# Designing a minibinder for a YhcH/YjgK/YiaL family protein

The target is a YhcH/YjgK/YiaL family protein from Proteiniclasticum ruminis.

Target sequence: MIMDHVSRISSYCFENENMRIAQEFLMKHDYRTLPKEKMEIKGDEVFLVYHDITQNPLEESFYEAHRDYADIHFTLEGVNFIRSTLIDNIHITKAYVEEGDYLLGSYEGESYTDSYMGPGYFAIYMPEDAHLTNAHPIERANVKKYVIKVKVR

Starting binder: REFADFSRVKTLEELRQLAAEEYIEILYSPDISSEEVHREQEELYELYMRYKEELEREQERERRQ

The predicted pose of the binder on its target:
């Protein structure tokens, strides 16, 4: 997983072509002007979604992971909190669902990262990166964010 | 949206799992707006909290007996 500010996205080198397309999109567009809706960047291979989320308690939240897509989360408003660990650590509680490209699971170990992302910060989660999203560690808050879904498999 | 029947779960763990599955289905629903996703997730959270409180009260009563 990677976390950085969108102003530094050009400093990364991606081998995957769809990841480079997502990188170029973030370089060429002011995220503050993006439509608050689903938008195709390259058909179903690279697309943008918009989320306006009220966060749930961290202890009641769950990990998700994707098989075919990477996620690029980037924050428009509020502070986006995401906990991440390797998919190999996950105890699966919902088997992979093809229609949404997701599985659900839990992890009670201590090998994880916590990211707090204010406006203009992004994080990248590859299929190896299980991520617990839409949660709050302290107090319930609202977050407005985008996710670029990037087909990597 | 028609949610699963939360009155049938007997433990907090089952309740959390059912709510997690409903949450992710809403999030990845085709052809609904982000505003509608947000509204449905708020309704789900209110429903979840109601049943959570009921189960917690039942567990507290059983522990005292």
């Amino acid at each position: 997983m990677i976390m950085d500010h969108v102003s530094r996205i050009s400093s990364y080198c991606f081998e995957n072509e769809n990841m480079r397309i997502a990188q170029e999109f973030l370089m060429k567009h002011d995220y503050r002007t993006l439509p608050k809706e689903k938008m195709e960047i390259k058909g179903d291979e690279v697309f943008l979604v918009y989320h306006d989320i009220t966060q749930n308690p961290l202890e009641e939240s769950f990990y998700e992971a994707h098989r075919d897509y990477a996620d690029i989360h980037f924050t428009l408003e509020g502070v986006n909190f995401i906990r991440s660990t390797l998919i190999d650590n996950i105890h699966i509680t919902k088997a992979y669902v093809e229609e949404g490209d997701y599985l659900l699971g839990s992890y009670e170990g201590e090998s994880y990262t916590d990211s707090y992302m204010g406006p203009g910060y992004f994080a990248i989660y590859m299929p190896e990166d299980a991520h617990l999203t839409n949660a709050h560690p302290i107090e319930r808050a609202n977050v407005k964010k985008y996710v670029i879904k990037v087909k990597v498999r | 949206r028609e949610f699963a029947d939360f009155s049938r779960v007997k433990t907090l763990e089952e309740l959390r799992q059912l709510a997690a599955e409903e949450y992710i289905e809403i999030l990845y629903s085709p052809d609904i707006s982000s505003e509608e996703v947000h509204r449905e997730q708020e309704e789900l959270y209110e429903l979840y909290m109601r049943y959570k409180e009921e189960l917690e009260r039942e567990q507290e009563r059983e522990r005292r007996q």

All structures and outcomes described here are model predictions, not experimental measurements.

## Q17L + E42K

Problem: How does the starting binder respond to Q17L in its first helix and E42K in its second?

Solution: The mutant is strongly disfavored by the calculation, with no reliable pose. Binder Q17 hydrogen-bonds to target T93, while E42 hydrogen-bonds to target T54 and forms a salt bridge with R140. Leucine's side chain cannot hydrogen-bond, and lysine would put a positive charge near the arginine, so either change could be responsible.

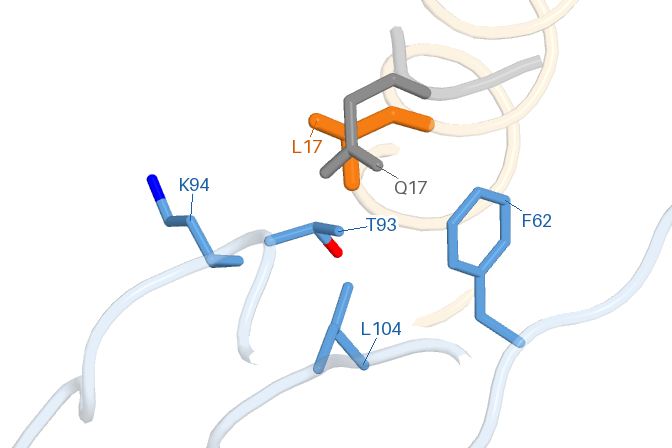
Q17L near target F62, T93, K94 and L104, with the old side chain in gray, the new one in orange and target residues in blue. In every panel, a dashed line is a polar contact in that particular model; the text counts only contacts that most of the models share.

## A20M + Y28V + H38Y + E42H

Problem: What follows from A20M + Y28V in the binder's first helix, with H38Y + E42H in the second?

Solution: The calculation heavily disfavors this combination and cannot place it with confidence. Originally, binder A20 rests against target F62, Y28 touches H66 and Y102 and hydrogen-bonds to E64, and H38 bonds to the D52 backbone. Larger residues at 20 and 38 may crowd the interface, and histidine cannot reproduce E42's salt bridge.

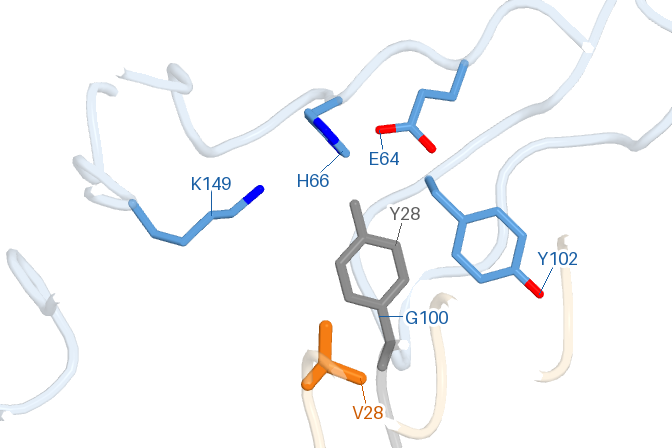
Y28V beside target E64, H66, G100 and Y102.

## Q17T + Y23N

Problem: How do two smaller polar residues in the first helix, Q17T + Y23N, fare?

Solution: They are strongly disfavored, and the pose becomes uncertain. Binder Y23 lies against the target's loop residues F62 and N134, hydrogen-bonding to the latter. Asparagine lacks that broad ring, and threonine may be too short to reach target T93 as Q17 does.

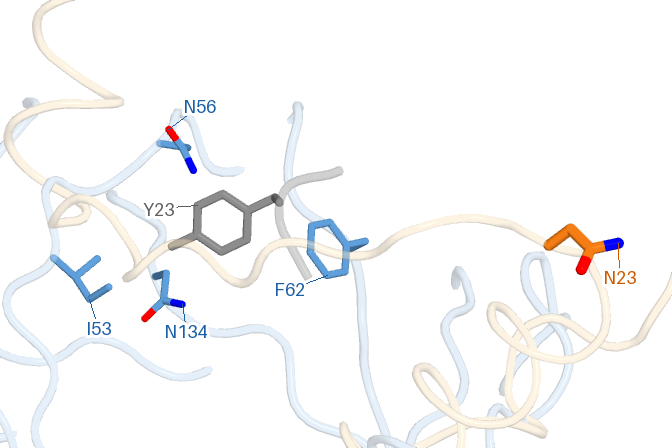
Y23N overlaid on the earlier design's pose, near target F62 and N134.

## Y23A + L27Q

Problem: What happens with Y23A + L27Q, one helical turn apart?

Solution: The calculation disfavors the pair. Binder A23 has no lasting contact with the target. Q27 takes over the hydrogen bond to target N134 but gives up leucine's packing against H51. Binder I24 also reaches target E64, and S34 bonds to the D52 backbone, yet these gains apparently do not repay the lost packing.

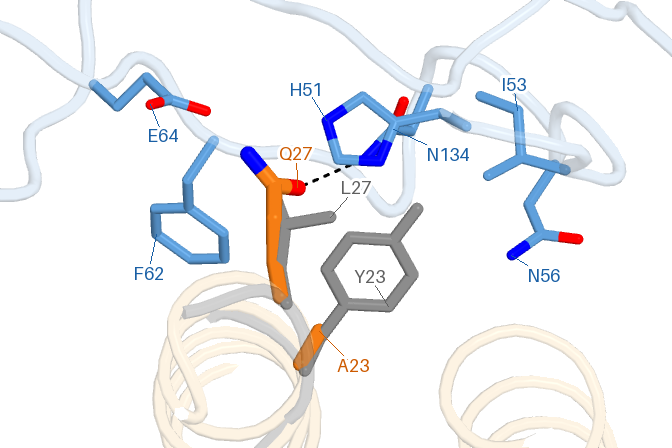
Y23A + L27Q with target H51, F62 and N134.

## Q17E + E21D + S34D + Q41E

Problem: What is the effect of the acidic set Q17E + E21D + S34D + Q41E?

Solution: This mutant is strongly disfavored and has no dependable pose. Binder E21 forms a salt bridge with target K94, which the shorter aspartate may struggle to keep. The other changes put negative charge where the binder meets uncharged target residues: T93 at position 17, Y50 at 34 and, marginally, I53 at 41. Shielding those charges from water could be costly.

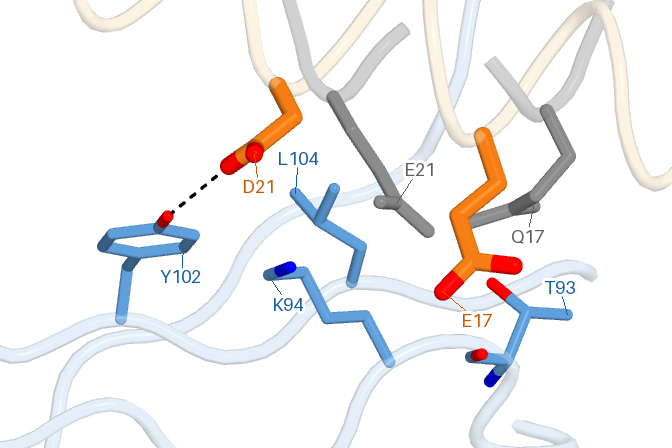
E21D + Q17E near target T93 and K94.

## I24M + S34A

Problem: How does the binder fare with I24M in its first helix and S34A in its second?

Solution: Favored by the calculation, this mutant becomes the best design so far, and both changes carry forward. Binder I24 touches target Y102 and L104; the longer, flexible methionine keeps these and also reaches F62 and E64. A34 sits against target Y50 as serine did, and alanine generally suits a helix better.

Binder Y28 gains contact with target G100 but loses its hydrogen bond to E64, and Y48 loses its bond to E60. Fuller nonpolar packing may outweigh these losses, though neither change is tested alone.

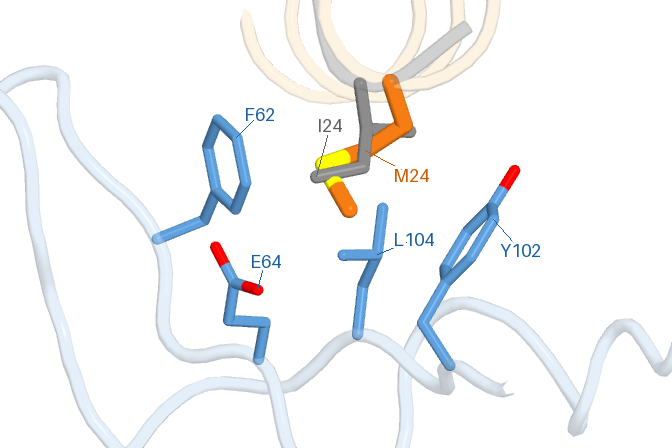
I24M among target F62, E64, Y102 and L104.

## Y28Q + E42M

Problem: What does Y28Q + E42M, one change in each helix, do to the best design so far?

Solution: The result is disfavored by the calculation. Binder Q28 keeps tyrosine's contact with target G100 but not with Y102. M42 only grazes target T54 and R140, without glutamate's hydrogen bond or salt bridge. Binder Q41 gains a bond to the T54 backbone, while Q17 loses its bond to the T93 backbone and L27 leaves H51. The losses probably dominate.

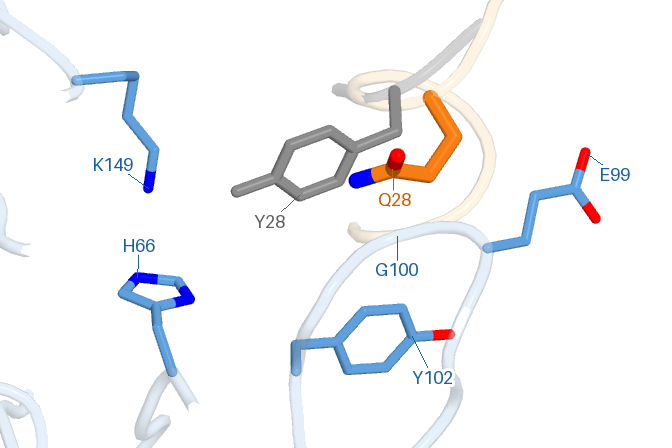
Y28Q next to target G100 and Y102.

## Q41L + Y45F

Problem: How does the second helix take the less polar pair Q41L + Y45F?

Solution: The calculation favors it, so both changes join the best design so far. The contacts explain little: binder L41 only brushes target I53, as glutamine did, and F45 keeps tyrosine's packing on N56, P57 and R140. Binder Y48 regains its hydrogen bond to target E60, while Q17 loses its bond to the T93 backbone. Shedding polar groups without clear partners may help, as may leucine's preference for helices.

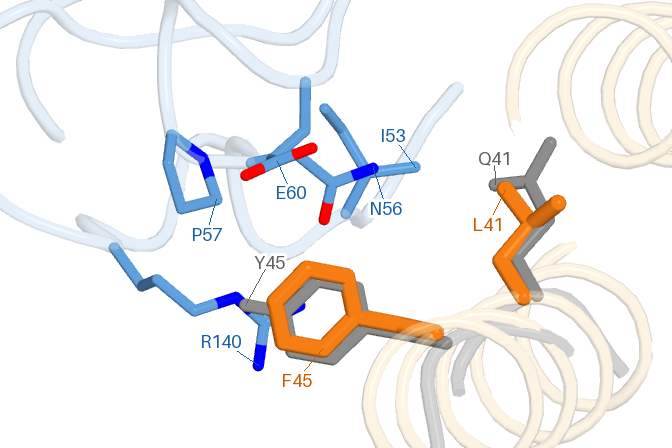
Y45F + Q41L beside target I53, N56, P57 and R140.

## A20F + E21A + M49N + K52Q

Problem: What comes of A20F + E21A in the first helix and M49N + K52Q in the second?

Solution: The mutant is heavily disfavored, leaving no trustworthy pose. It removes the charges behind binder E21's salt bridge to target K94 and binder K52's to target E60. Phenylalanine may also be too bulky for alanine's place against target F62. Binder M49 only skims E60, so its replacement is harder to interpret.

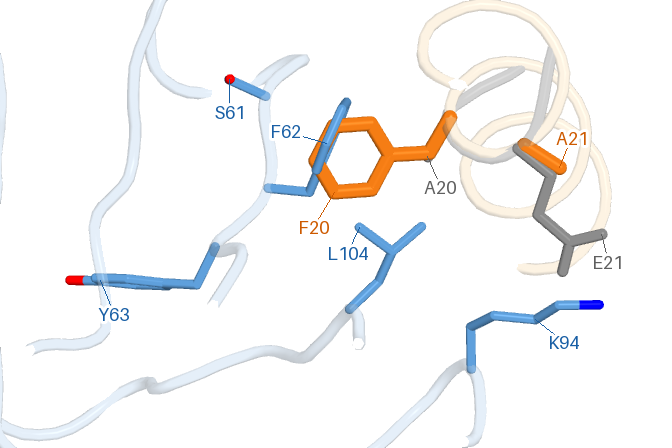
A20F + E21A overlaid on the earlier design's pose, near target F62 and K94.

## Y23I + F45S + Y48N + K52M

Problem: How does Y23I + F45S + Y48N + K52M, spanning both helices, compare?

Solution: The calculation strongly disfavors it and finds no convincing placement. The binder loses rings that cover target F62 and N134 (Y23), N56 and P57 (F45), and E60 (Y48), along with K52's charge pairing to E60. Any of these losses could contribute.

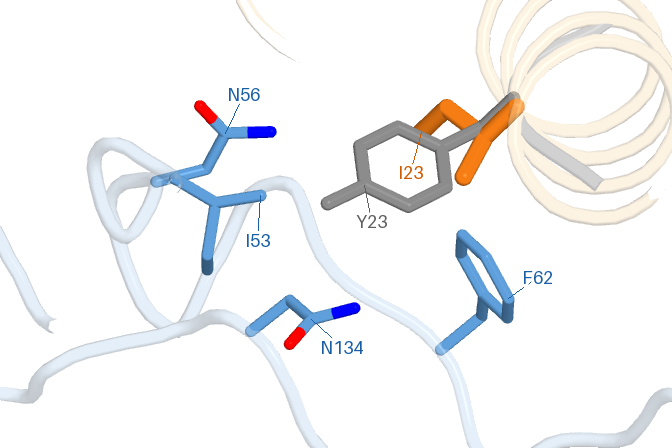
Y23I overlaid on the earlier design's pose, near target F62 and N134.

## Q17K + L27W

Problem: What happens when the first helix carries Q17K + L27W?

Solution: This pair is disfavored. Binder K17 makes only glancing contact with target T93, losing glutamine's hydrogen bond. W27 keeps the contact with target H51 and extends to N134, and binder R16 gains a salt bridge to E60. The loss at T93 may outweigh these additions, although a cost from tryptophan cannot be excluded.

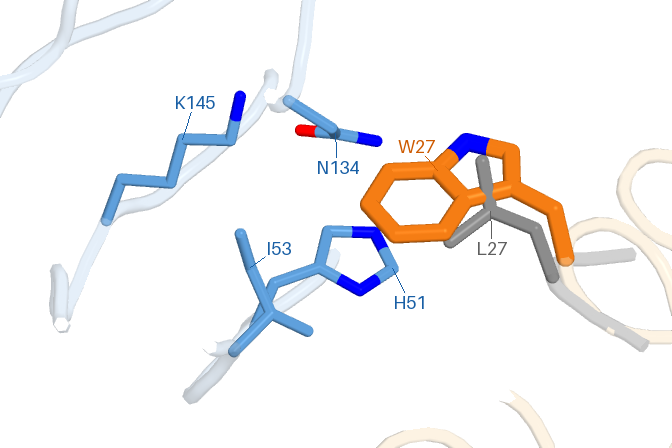
L27W beside target H51 and N134.

## Y28T + Y48L

Problem: How does replacing a tyrosine in each helix, Y28T + Y48L, turn out?

Solution: It is strongly disfavored by the calculation, and the pose is unreliable. Binder Y28 lies against target G100 and Y102, which the short, branched threonine may not reach. Leucine cannot supply the hydrogen bond that binder Y48 makes to target E60.

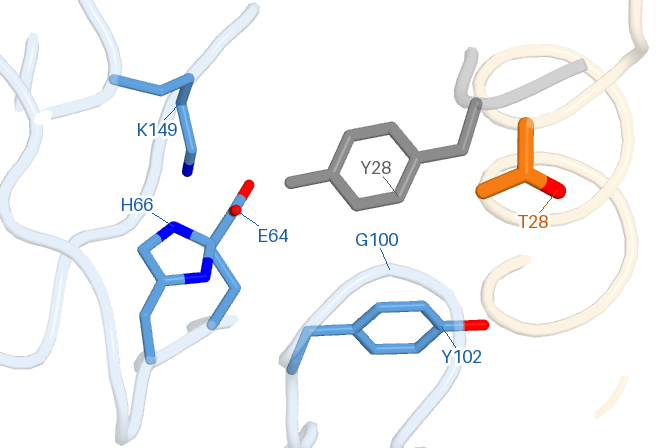
Y28T overlaid on the earlier design's pose, near target G100 and Y102.

## E21T + Y23P + M24A + H38F

Problem: What results from E21T + Y23P + M24A in the first helix, plus H38F in the second?

Solution: The calculation heavily disfavors the mutant and settles on no clear pose. Proline probably distorts the helix, and alanine cannot fill binder M24's place among target F62, Y102 and L104. Threonine lacks the charge that pairs with target K94, and phenylalanine cannot make H38's hydrogen bond to the target's D52 backbone.

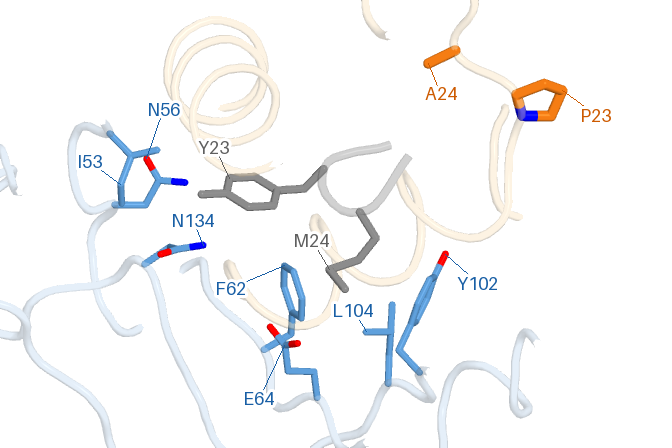
M24A + Y23P overlaid on the earlier design's pose, near target F62, Y102, L104 and N134.

## L27H + Y48R

Problem: What does L27H + Y48R, one change per helix, achieve?

Solution: The mutant is disfavored despite new polar contacts. Binder H27 stays against target H51 and adds a hydrogen bond to it. R48 forms a salt bridge with target E60 in place of tyrosine's packing and hydrogen bond, and binder F45 loses contact with N56. Polar pairing may be a poor trade for close packing here.

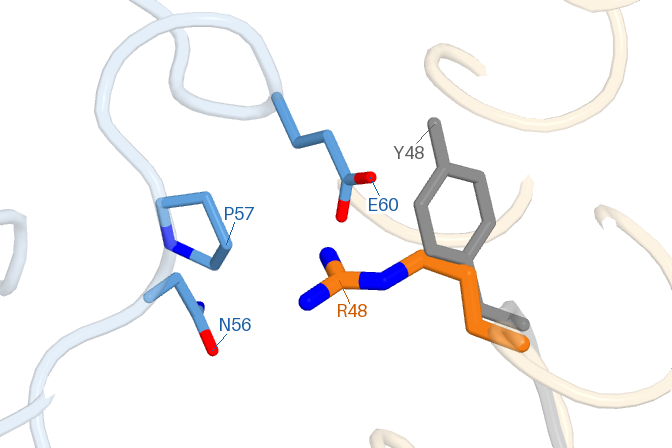
Y48R near target N56, P57 and E60.

## R16Y + Y23N + L41I + Y48K

Problem: How do R16Y + Y23N in the first helix and L41I + Y48K in the second fare together?

Solution: They are strongly disfavored, with no credible pose. In the best design so far, binder R16 hydrogen-bonds to the backbone of target S61, and L41 is barely in contact with I53. Replacing the rings of binder Y23 and Y48, which cover target F62 and E60, echoes earlier disfavored mutants and is a plausible cause.

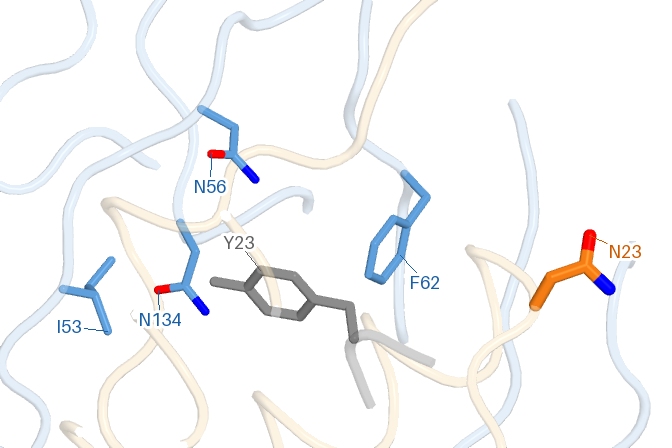
Y23N overlaid on the earlier design's pose, with target I53, N56, F62 and N134.

## R16L + A20P

Problem: What is the effect of R16L + A20P, one turn apart in the first helix?

Solution: The calculation strongly disfavors this pair and cannot position it reliably. Leucine's side chain offers no hydrogen bond to the backbone of target S61. Proline, lacking a backbone NH, likely disrupts the helix just where binder A20 meets target F62.

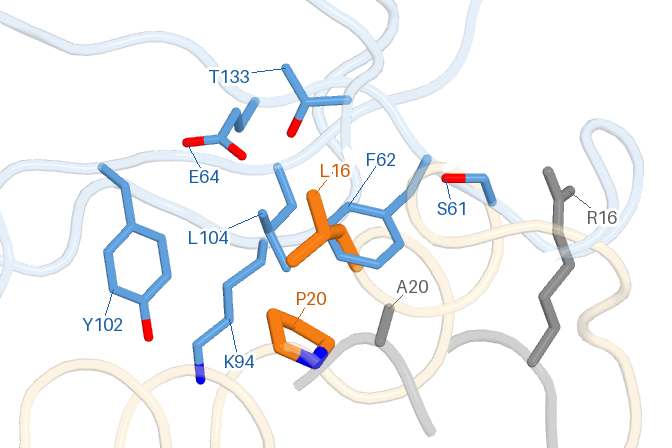
A20P + R16L overlaid on the earlier design's pose, near target S61 and F62.

## V9M + R16H + Y28L + H38N

Problem: What follows from V9M in a loop, R16H + Y28L in the first helix and H38N in the second?

Solution: The mutant is favored by the calculation, and all its changes are kept. Binder H16 preserves the bond to the target's S61 backbone, adds one to the E60 backbone and rests against E60. N38 still touches target D52 and I53, but trades histidine's bond to the D52 backbone for bonds to T54's backbone and side chain.

Binder L28 leaves target G100 but keeps Y102, suggesting that this position needs no ring. Neither valine nor methionine at 9 makes lasting target contact. Binder E42 now packs against target T54, and F45 against E60. The new hydrogen bonds may explain the gain, but no change is isolated.

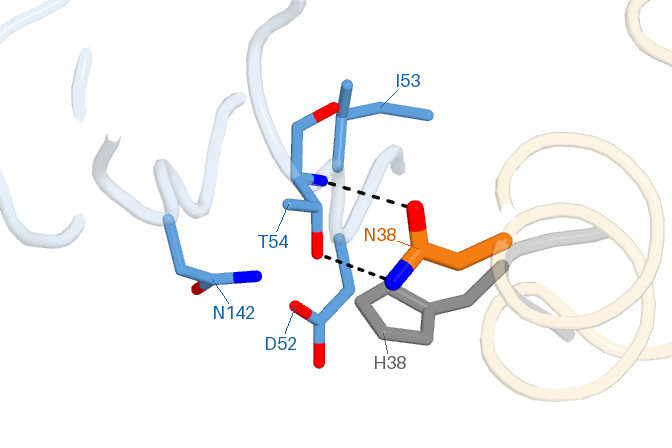
H38N beside target D52, I53 and T54.

## The resulting design

The best design overall carries V9M + R16H + I24M + Y28L + S34A + H38N + Q41L + Y45F. The calculation strongly favors it over the start and predicts its interface with confidence.

Final binder: REFADFSRMKTLEELHQLAAEEYMEILLSPDISAEEVNRELEELFELYMRYKEELEREQERERRQ

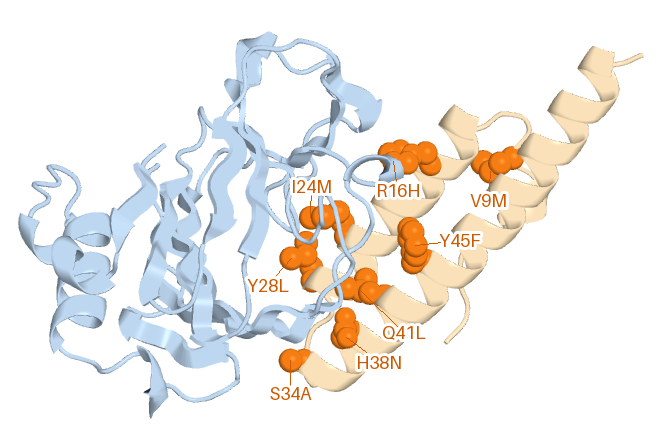
The whole final complex, with the target in pale blue, the binder in pale orange and side chains that differ from the start as orange spheres.

## What this target wants from a binder

Because changes come in groups, these preferences are inferences. On the binder's first helix, the predictions favor nonpolar packing: a small A20 and aromatic Y23 against target F62, flexible M24 among F62, Y102 and L104, L27 against H51, and L28 against Y102. Polar contacts accompany this patch, with binder H16 bonding to the target's E60 and S61 backbone, Q17 to T93 and Y23 to N134, and acidic E21 pairing with K94.

On the second helix, they favor a small A34 against target Y50, a compact hydrogen-bonding N38 at T54, and acidic E42 for T54 and R140. Binder F45 covers target N56 and P57 and joins Y48, M49 and positively charged K52 around target E60.

The predictions argue against proline in the first helix, bulky residues at binder position 20, and phenylalanine or tyrosine at 38. Every mutant that replaces binder Q17, E21, Y23, L27, E42, Y48 or K52 is disfavored, even when it gains a new hydrogen bond or salt bridge.